The target is ComEA, a competence protein from Gammaproteobacteria that binds DNA during natural DNA uptake; the sequence here may be one domain of it.

Target sequence: MKKTITAIATSLIFTFSIPAFAEPSTSHNKVNVNQATAEQLNESLSGVGPKIAMEIVNHRETHGPYKTMECLDEVKYVGSSLLEKNKDKISFK

The binder is a 93-residue helical miniprotein.

Starting design: SEEEAEALFDAMSSIEDTFDEIIDELEADEEHPEANLAIAESLLRDAEIYREIHYRMAVRLGNKKLIAYSNLLGSYLARRLTAVIEANAEALQ

Predicted structure:
């Protein structure tokens, strides 16, 4: 039990590494908030945990794609402080 | 039902917030590596249990967004707790 925690954690990390990297032609600087998965938002944006990442995806599905930072500011749990922290990482196209 | 889906989302959100607060404290505490390690190992077991429960409930509701949230939250907590475990285990060597 005492040493199996490390082994279990390693197994979880191994399983976690599945995301589609088959063709990693990656954008380097920005995440597209209209196309990114919740996982990509969680991984790319500071202070965006699972709840906020899910809410960003949910809001764009129910209210249409984001056009401006003001549209993002309307998302539940997303405030101006969070957006300011991440504004150089966000794209809409 | 929509009421059940909202209740499950709120439960997952509460788990996320609670775990984030505890993990933040563990990450900031450099003076108690034995205690931090024990707490993080216990929390990792709890997070795995919550992931299973959340996933099964989301599947029973047939709610794809909640299924995605359960998996993302589980992966996120495992990643954070594994990092805490590794850092504190290293400090004890």
């Amino acid at each position: 039990m005492k040493k199996t925690i490390t082994a279990i954690a390693t197994s979880l990390i191994f399983t976690f590494s599945i995301p589609a990297f088959a063709e990693p032609s990656t954008s380097h600087n920005k995440v597209n908030v209209n196309q990114a998965t919740a996982e990509q938002l969680n991984e790319s944006l500071s202070g965006v945990g699972p709840k906020i990442a899910m809410e960003i995806v949910n809001h764009r599905e129910t209210h249409g794609p984001y056009k401006t930072m003001e549209c993002l500011d309307e998302v539940k749990y997303v405030g101006s402080s969070l957006l300011e922290k991440n504004k150089d990482k966000i794209s809409f196209k | 039902s929509e009421e059940e889906a909202e209740a499950l989302f709120d439960a997952m959100s509460s788990i996320e917030d609670t775990f984030d607060e505890i993990i933040d404290e563990l990450e900031a505490d450099e003076e108690h590596p034995e205690a931090n390690l024990a707490i993080a190992e216990s929390l990792l077991r709890d997070a795995e249990i919550y992931r299973e429960i959340h996933y099964r409930m989301a599947v029973r509701l047939g709610n794809k967004k909640l299924i995605a949230y359960s998996n993302l939250l589980g992966s996120y907590l495992a990643r954070r707790l594994t990092a805490v475990i590794e850092a504190n285990a290293e400090a004890l060597q």

The site centers on target P50 and K51, with M54 and N58 further along and A38, E39 and N42 alongside. Helix 1 of the binder brings F9, S13, E16 and D17 to K51. Helix 3 lays K65, A68, Y69, L72, L73, Y76 and R79 across the rest. Nothing here has been measured in a laboratory: the structures and the rankings alike are computed. Each design below changes the incumbent, the best design so far.

## Design 1: helices 1 and 3

What happens when E16D, K65E, L73I and E86K are made together?

Result: the design ranks lower than the incumbent, which stays. E16 lies against target P50 and K51 and hydrogen-bonds to the K51 backbone; D16 keeps only a marginal touch on P50, perhaps because its side chain is shorter. E65 still hydrogen-bonds to target N58 and gains M54, and I73 stays on P50. Position 86 has no contact either way. Elsewhere, S13 and D17 lose their polar links to K51, and A68 leaves M54. The four mutations cannot be separated.

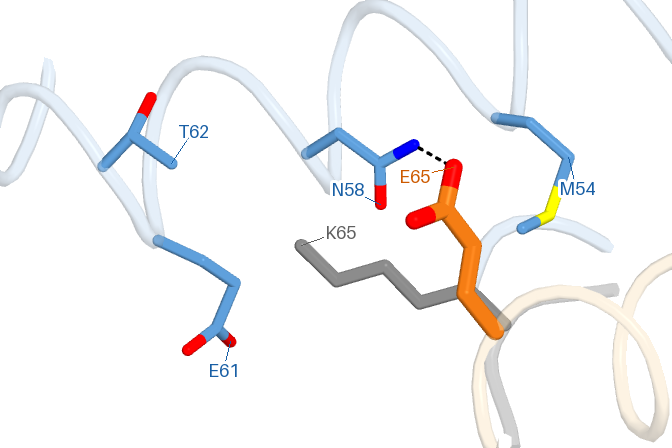
Close-up of K65E, old side chain gray and new one orange, with target M54, N58, E61 and T62 in blue. Dashes in these pictures mark polar contacts in a single prediction; a bond that most other predictions lack is treated as absent in the text.

## Design 2: helices 2 and 3

Can the binder take E48K on helix 2 along with L73V on helix 3?

Result: it is a poorer predicted binder, and the incumbent stays. E48 touches nothing on the target, whereas K48 reaches target I18. V73 remains against P50, as L73 was, though valine is smaller and may fill less space there. In the shifted pose K65 no longer lies against N58, nor A68 against M54. Which mutation matters more is unclear.

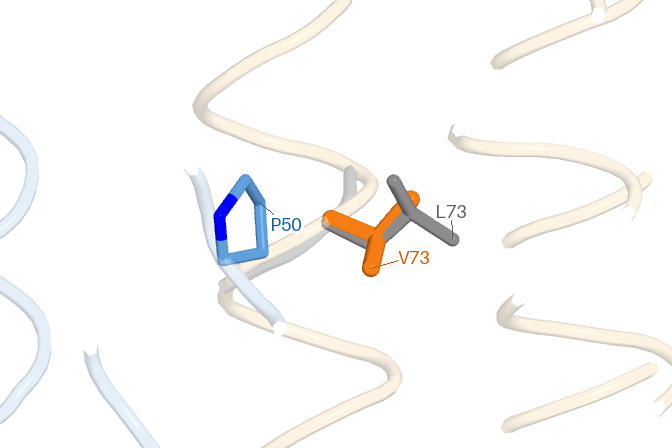
Close-up of L73V beside target P50, with the old binder laid onto the new pose.

## Design 3: reshaping the middle of helix 3

How does the interface respond to Y69L and L72F, made with A38I and A83R?

Result: lower in the ranking, so the incumbent is kept. Y69 covers target P50, K51 and M54; L69 gives up K51, plausibly because it lacks tyrosine's larger aromatic side chain. F72 holds A38, E39, N42 and P50 but loses M54, which A68 leaves too. S13 now rests against K51. Positions 38 and 83 are clear of the target before and after.

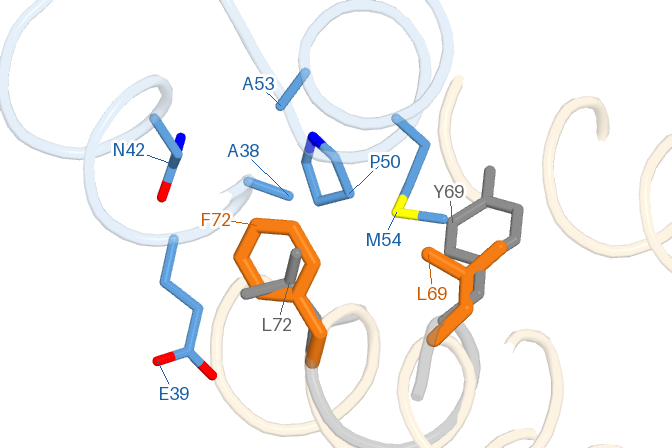
Close-up of L72F and Y69L with target A38, E39, N42, P50, A53 and M54, the old binder laid onto the new pose.

## Design 4: polar and charged swaps

What do S13N, E48F, K65S and A68R do as a set?

Result: this design is a poorer predicted binder than the incumbent, which remains. N13 sits against target K51 but lacks the hydrogen bond S13 makes. K65 bonds to N58 and lies along it; S65 only grazes N58 and M54, probably because serine is too short. R68 keeps A68's contact with M54, and F48, like E48, meets nothing. F9 also loses K51. The set does not show which change costs most.

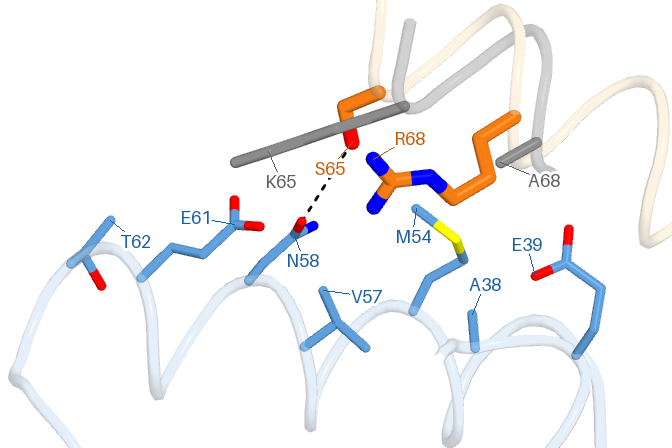
Close-up of K65S and A68R with target A38, E39, M54, V57, N58, E61 and T62.

## Design 5: the charge at position 16

Does the binder need the charge on E16, if E16Q is made with L44M?

Result: the pair ranks far lower, and the incumbent stays. The model no longer places the binder with confidence, so there are no new contacts to compare. Before the change, E16 touches target P50 and K51 and bonds to the K51 backbone, while L44 has no contact. Losing a negative charge beside positive K51 may contribute, but L44M is not ruled out.

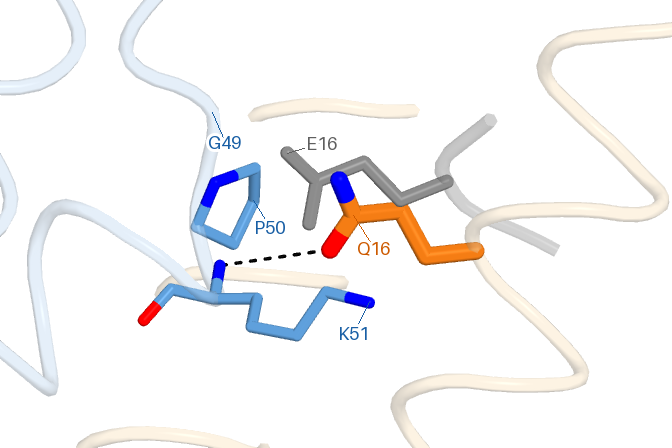
Close-up of E16Q with target G49, P50 and K51.

## Design 6: two aromatic positions

What follows from F9Y on helix 1 and Y76K on helix 3?

Result: a far poorer predicted binder; the incumbent holds its place. Again the model gives no dependable pose. In the incumbent, F9 rests on target K51 and Y76 on P50. Y76K swaps an aromatic ring for a flexible charged chain, which may suit proline less well, but this design alone cannot divide the blame.

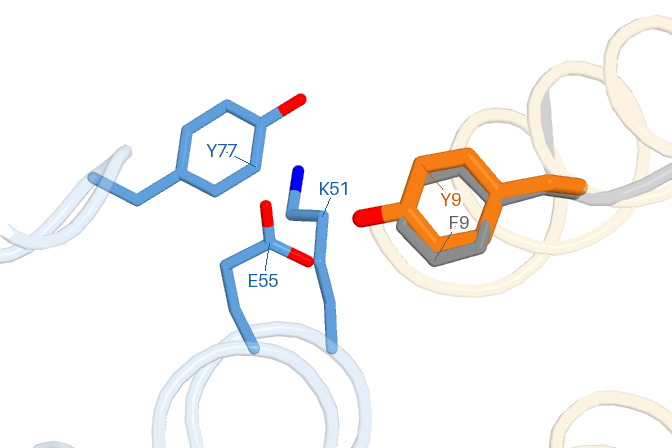
Close-up of F9Y with target K51, E55 and Y77, the variant laid onto the earlier design's pose.

## Design 7: tyrosine at position 9

And if F9Y is paired with R45F instead?

Result: the design ranks level with the incumbent, which is retained. Y9 still lies on target K51 and adds a hydrogen bond to E55, made possible by tyrosine's hydroxyl. Position 45 contacts nothing in either version. Why the extra bond brings no predicted gain is not visible in the contacts. Since F9Y is tolerated here, Y76K looks the likelier source of Design 6's trouble.

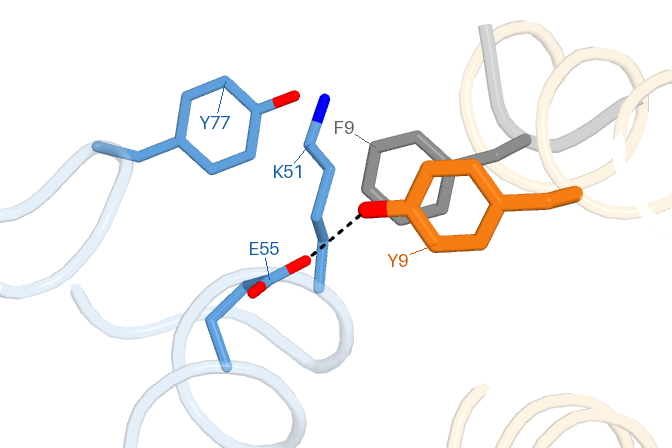
Close-up of F9Y with target K51, E55 and Y77.

## Design 8: positions 65 and 69

Can K65Q and Y69L stand in for the original pair?

Result: no, the predictions place it lower and the incumbent stays. Q65 keeps the hydrogen bond to target N58 but not the packing beside it. L69 covers P50 and M54 but, as in Design 3, not K51. A68 also loses M54. Smaller contact surfaces at both positions are a reasonable explanation, though their shares are unknown.

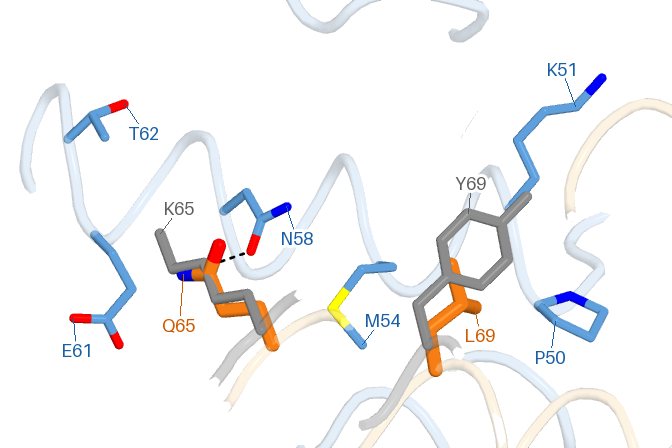
Close-up of Y69L and K65Q with target P50, K51, M54, N58, E61 and T62.

## Design 9: a charge at position 68

What do R51Y on helix 2 and A68E on helix 3 do together?

Result: this one ranks higher and becomes the new incumbent, carrying both mutations forward. E68 rests against target M54, just as A68 did, and position 51 has no contact before or after. The pose moves somewhat, but the listed contacts do not explain the improvement, and neither mutation can claim it.

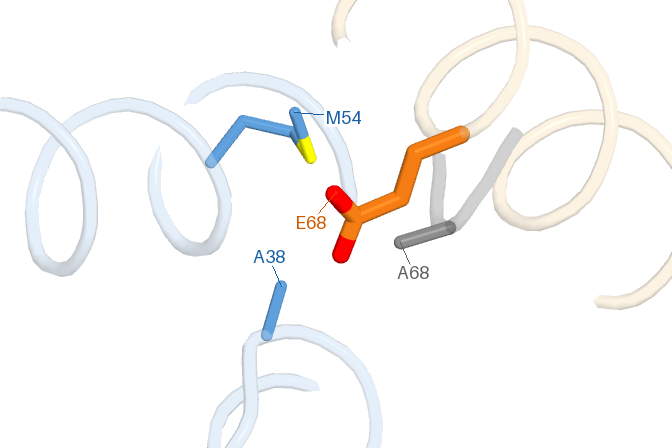
Close-up of A68E with target A38 and M54.

## Design 10: methionine on helix 3

Would methionine serve at two helix 3 positions, through L73M and A78M?

Result: the predictions rank it lower, leaving the incumbent in place. L73 sits firmly against target P50, while M73 makes only a glancing contact, perhaps because its more flexible chain settles less well. Position 78 touches nothing in either design, so the contacts reveal no direct role for A78M.

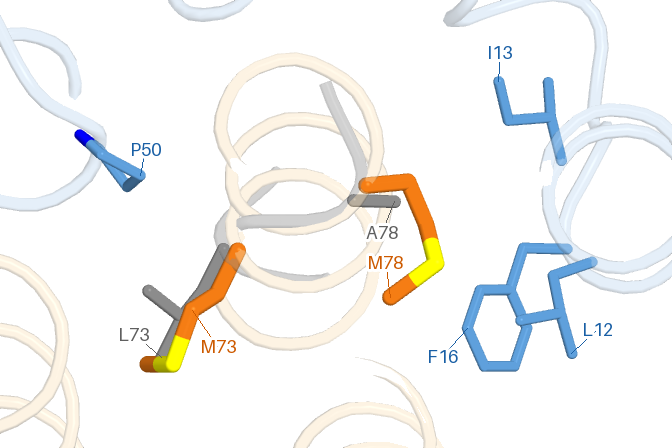
Close-up of A78M and L73M with target L12, I13, F16 and P50, the old binder laid onto the new pose.

## Design 11: methionine on helix 1

What if methionine goes into helix 1 instead, as F9M and E16M?

Result: far lower in the ranking; the incumbent is unchanged. No reliable pose emerges. The incumbent has F9 on target K51, and E16 on P50 and K51 with a bond to the K51 backbone. Methionine at 16 has neither the charge nor the hydrogen-bonding ability of glutamate, a plausible cause, though F9M changes at the same time.

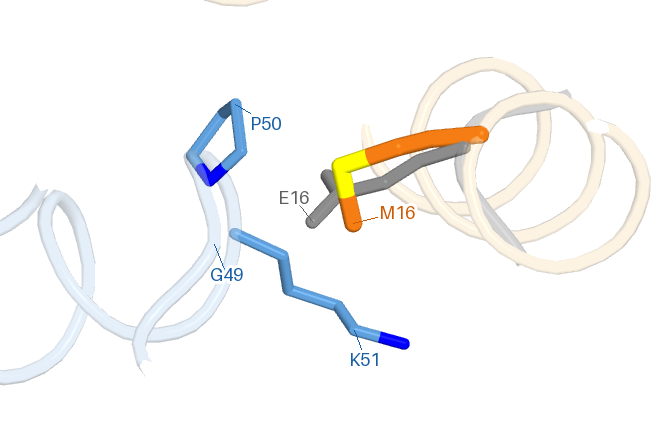
Close-up of E16M with target G49, P50 and K51, the variant laid onto the earlier design's pose.

## Design 12: trimming helix 1

How much can helix 1 lose, with F9L, S13G and E16D made beside E48F on helix 2?

Result: a far poorer predicted binder, so the incumbent stays. L9 makes no contact where F9 met target K51. G13 merely brushes K51, and having no side chain it cannot replace the serine's hydrogen bond. D16 keeps P50 and the bond to the K51 backbone but no longer lies along K51 itself. F48 is idle, as E48 was. The losses cluster around K51, yet no single one is isolated.

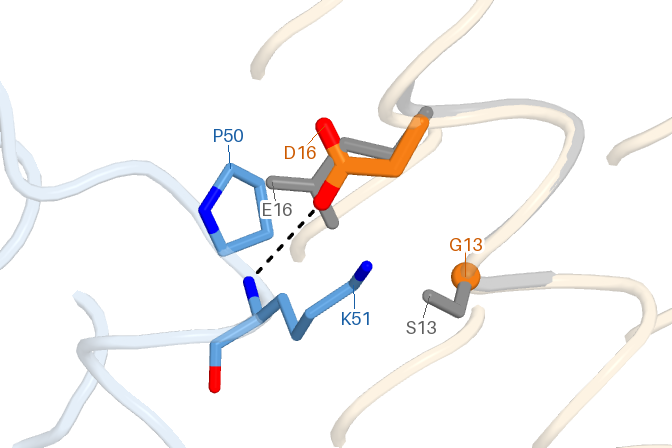
Close-up of E16D and S13G with target P50 and K51, the old binder laid onto the new pose.

## Design 13: threonine at position 68

Does anything change with L44Y and E68T?

Result: hardly; the design ranks about equal to the incumbent, which is kept. T68 still meets target M54, as E68 does, and position 44 has no contact in either version. The preserved contact fits the level ranking and suggests that position 68 does not depend on a charge.

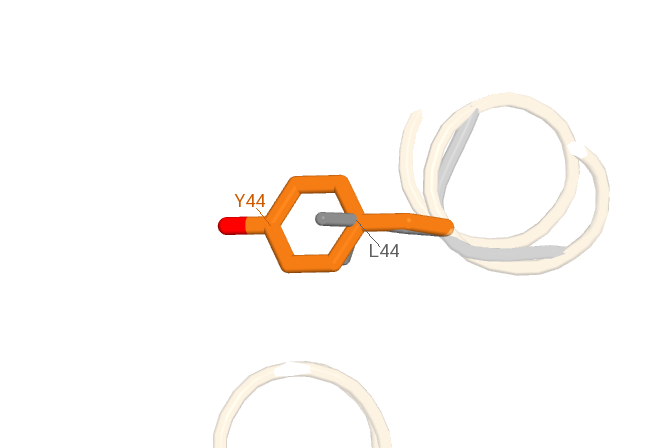
Close-up of L44Y, the old binder laid onto the new pose, with no target residue near enough to draw.

## Design 14: positions 9 and 48

What is the effect of F9H with E48Q?

Result: it is a better predicted binder and the new incumbent, so both mutations are carried forward. H9 gives up F9's contact with target K51. Q48 lightly meets F16 and I18, where E48 met nothing; without a charge, it may sit more easily by these hydrophobic residues. That is a small visible gain against a visible loss, so the contacts explain the result only in part.

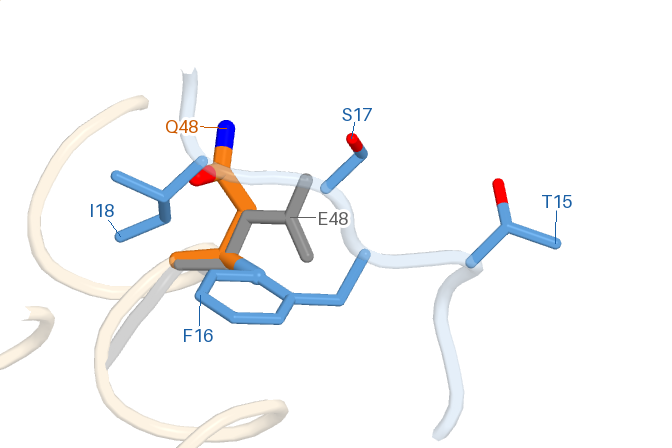
Close-up of E48Q with target T15, F16, S17 and I18, the old binder laid onto the new pose.

## Design 15: an acid at position 73

Can position 73 hold an acid, if L73D is made with R45I?

Result: the ranking falls far below the incumbent, which stays. The pose is no longer trustworthy. Beforehand, R45 has a slight contact with target F14 and L73 a slight one with P50. A charged aspartate replacing a hydrophobic leucine may be the problem, but R45I could also contribute.

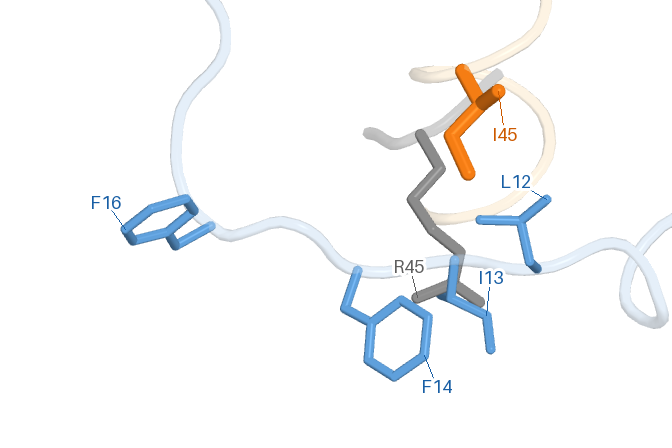
Close-up of R45I with target L12, I13, F14 and F16.

## Design 16: aspartate at position 16

How does E16D fare with only D29E, a loop mutation, beside it?

Result: far lower than the incumbent, which is retained. D16 keeps target P50 and the hydrogen bond to the K51 backbone, but the contact along K51 is gone, consistent with a shorter side chain. D29 and E29 both sit clear of the target. E16D is therefore the likelier cause, though not a proven one.

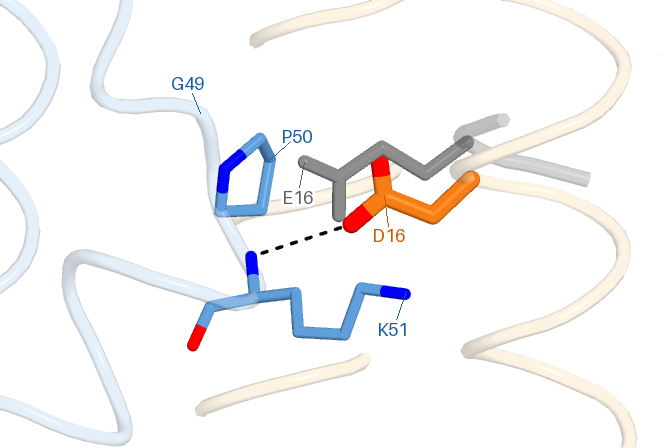
Close-up of E16D with target G49, P50 and K51.

## Design 17: an aromatic at position 74

What comes of G74F on helix 3, made with T18S, I22K and A38R?

Result: the design ranks higher and becomes the incumbent, with all four mutations carried forward. F74 lies against target F16, where glycine had no side chain to offer; a contact between two aromatic residues is a plausible benefit. Against that, K22 gives up I22's contacts with I5 and I8, and S18 loses a faint one with I8. Position 38 stays out of contact. The gain belongs to the set.

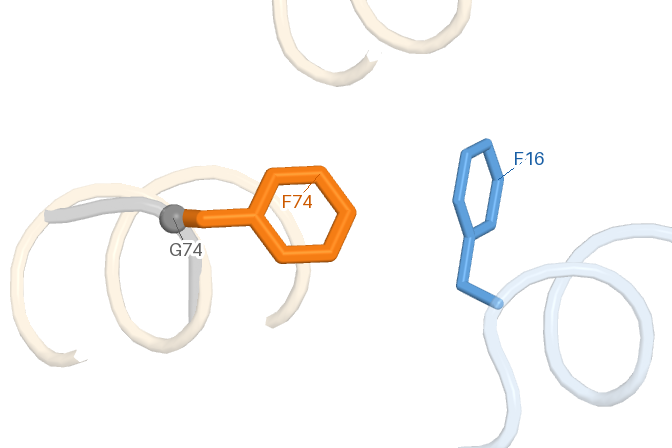
Close-up of G74F with target F16, the old binder laid onto the new pose.

## Design 18: positions 17, 65, 85 and 86

Do D17Y, K65R, I85V and E86K alter the balance?

Result: the predictions rank it about level, and the incumbent stays. Y17 loses D17's salt bridge with target K51. R65, also long and positive, keeps N58 and the salt bridge with E61 but leaves M54. V85 stays on A9, and K86 drops a faint contact with I13. The lost salt bridge brings no clear predicted penalty in this combination.

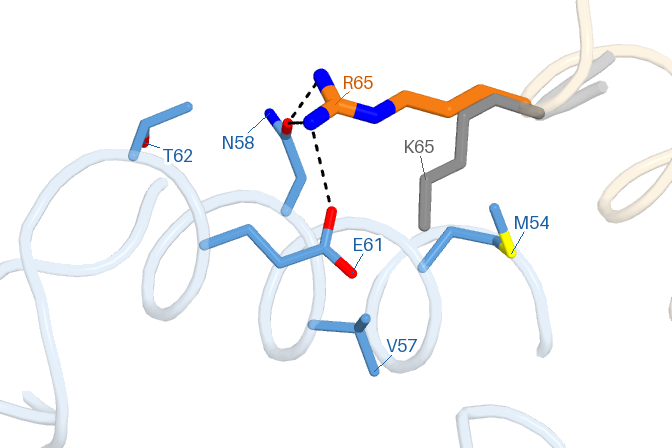
Close-up of K65R with target M54, V57, N58, E61 and T62.

## The best design

The best design is Design 17, carrying R51Y, A68E, F9H, E48Q, T18S, I22K, A38R and G74F. It ranks far higher than the starting design, with a confidently predicted interface.

Final sequence: SEEEAEALHDAMSSIEDSFDEKIDELEADEEHPEANLRIAESLLRDAQIYYEIHYRMAVRLGNKKLIEYSNLLFSYLARRLTAVIEANAEALQ

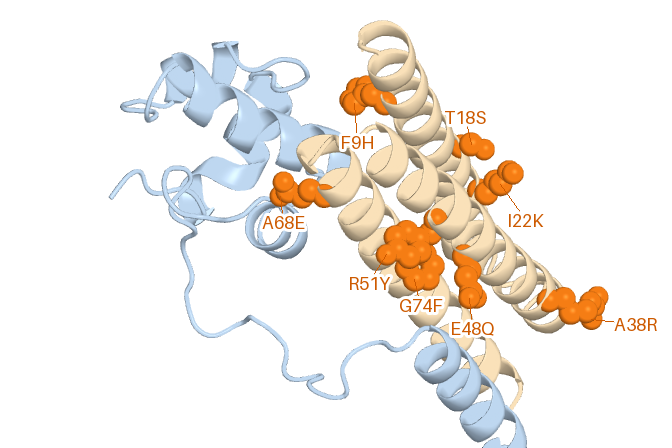
The whole final complex, target pale blue and binder pale orange, with side chains that differ from the start as orange spheres.

## What this target wants from a binder

The predictions favor a binder that grips target P50 and K51 from two helices. On helix 1, position 16 wants glutamate: aspartate, glutamine and methionine all appear only in lower-ranked designs, always with other mutations. S13 supports the same spot. D17 adds a salt bridge, but losing it is tolerated in one combination. Position 9 is looser, accepting tyrosine and, in a higher-ranked pair, histidine.

On helix 3, Y69 and L72 cover the center; leucine at 69 and phenylalanine at 72 appear only in lower-ranked designs. Position 73 favors leucine over isoleucine, valine, methionine or aspartate, and Y76 should probably stay aromatic. Position 65 suits a long, positive side chain that reaches N58 and E61: arginine holds level, while glutamate, serine and glutamine come with lower rankings. Position 68 is more forgiving, since glutamate and threonine both keep M54.

Beyond the center, target F16 offers a hydrophobic patch, where F74 and Q48 are promising, though neither has been tested alone. What to avoid is shortening or neutralizing E16, shrinking Y69, or putting a charge at 73 or 76. These are leanings drawn from combined mutations, and only experiments can show whether any of these designs binds.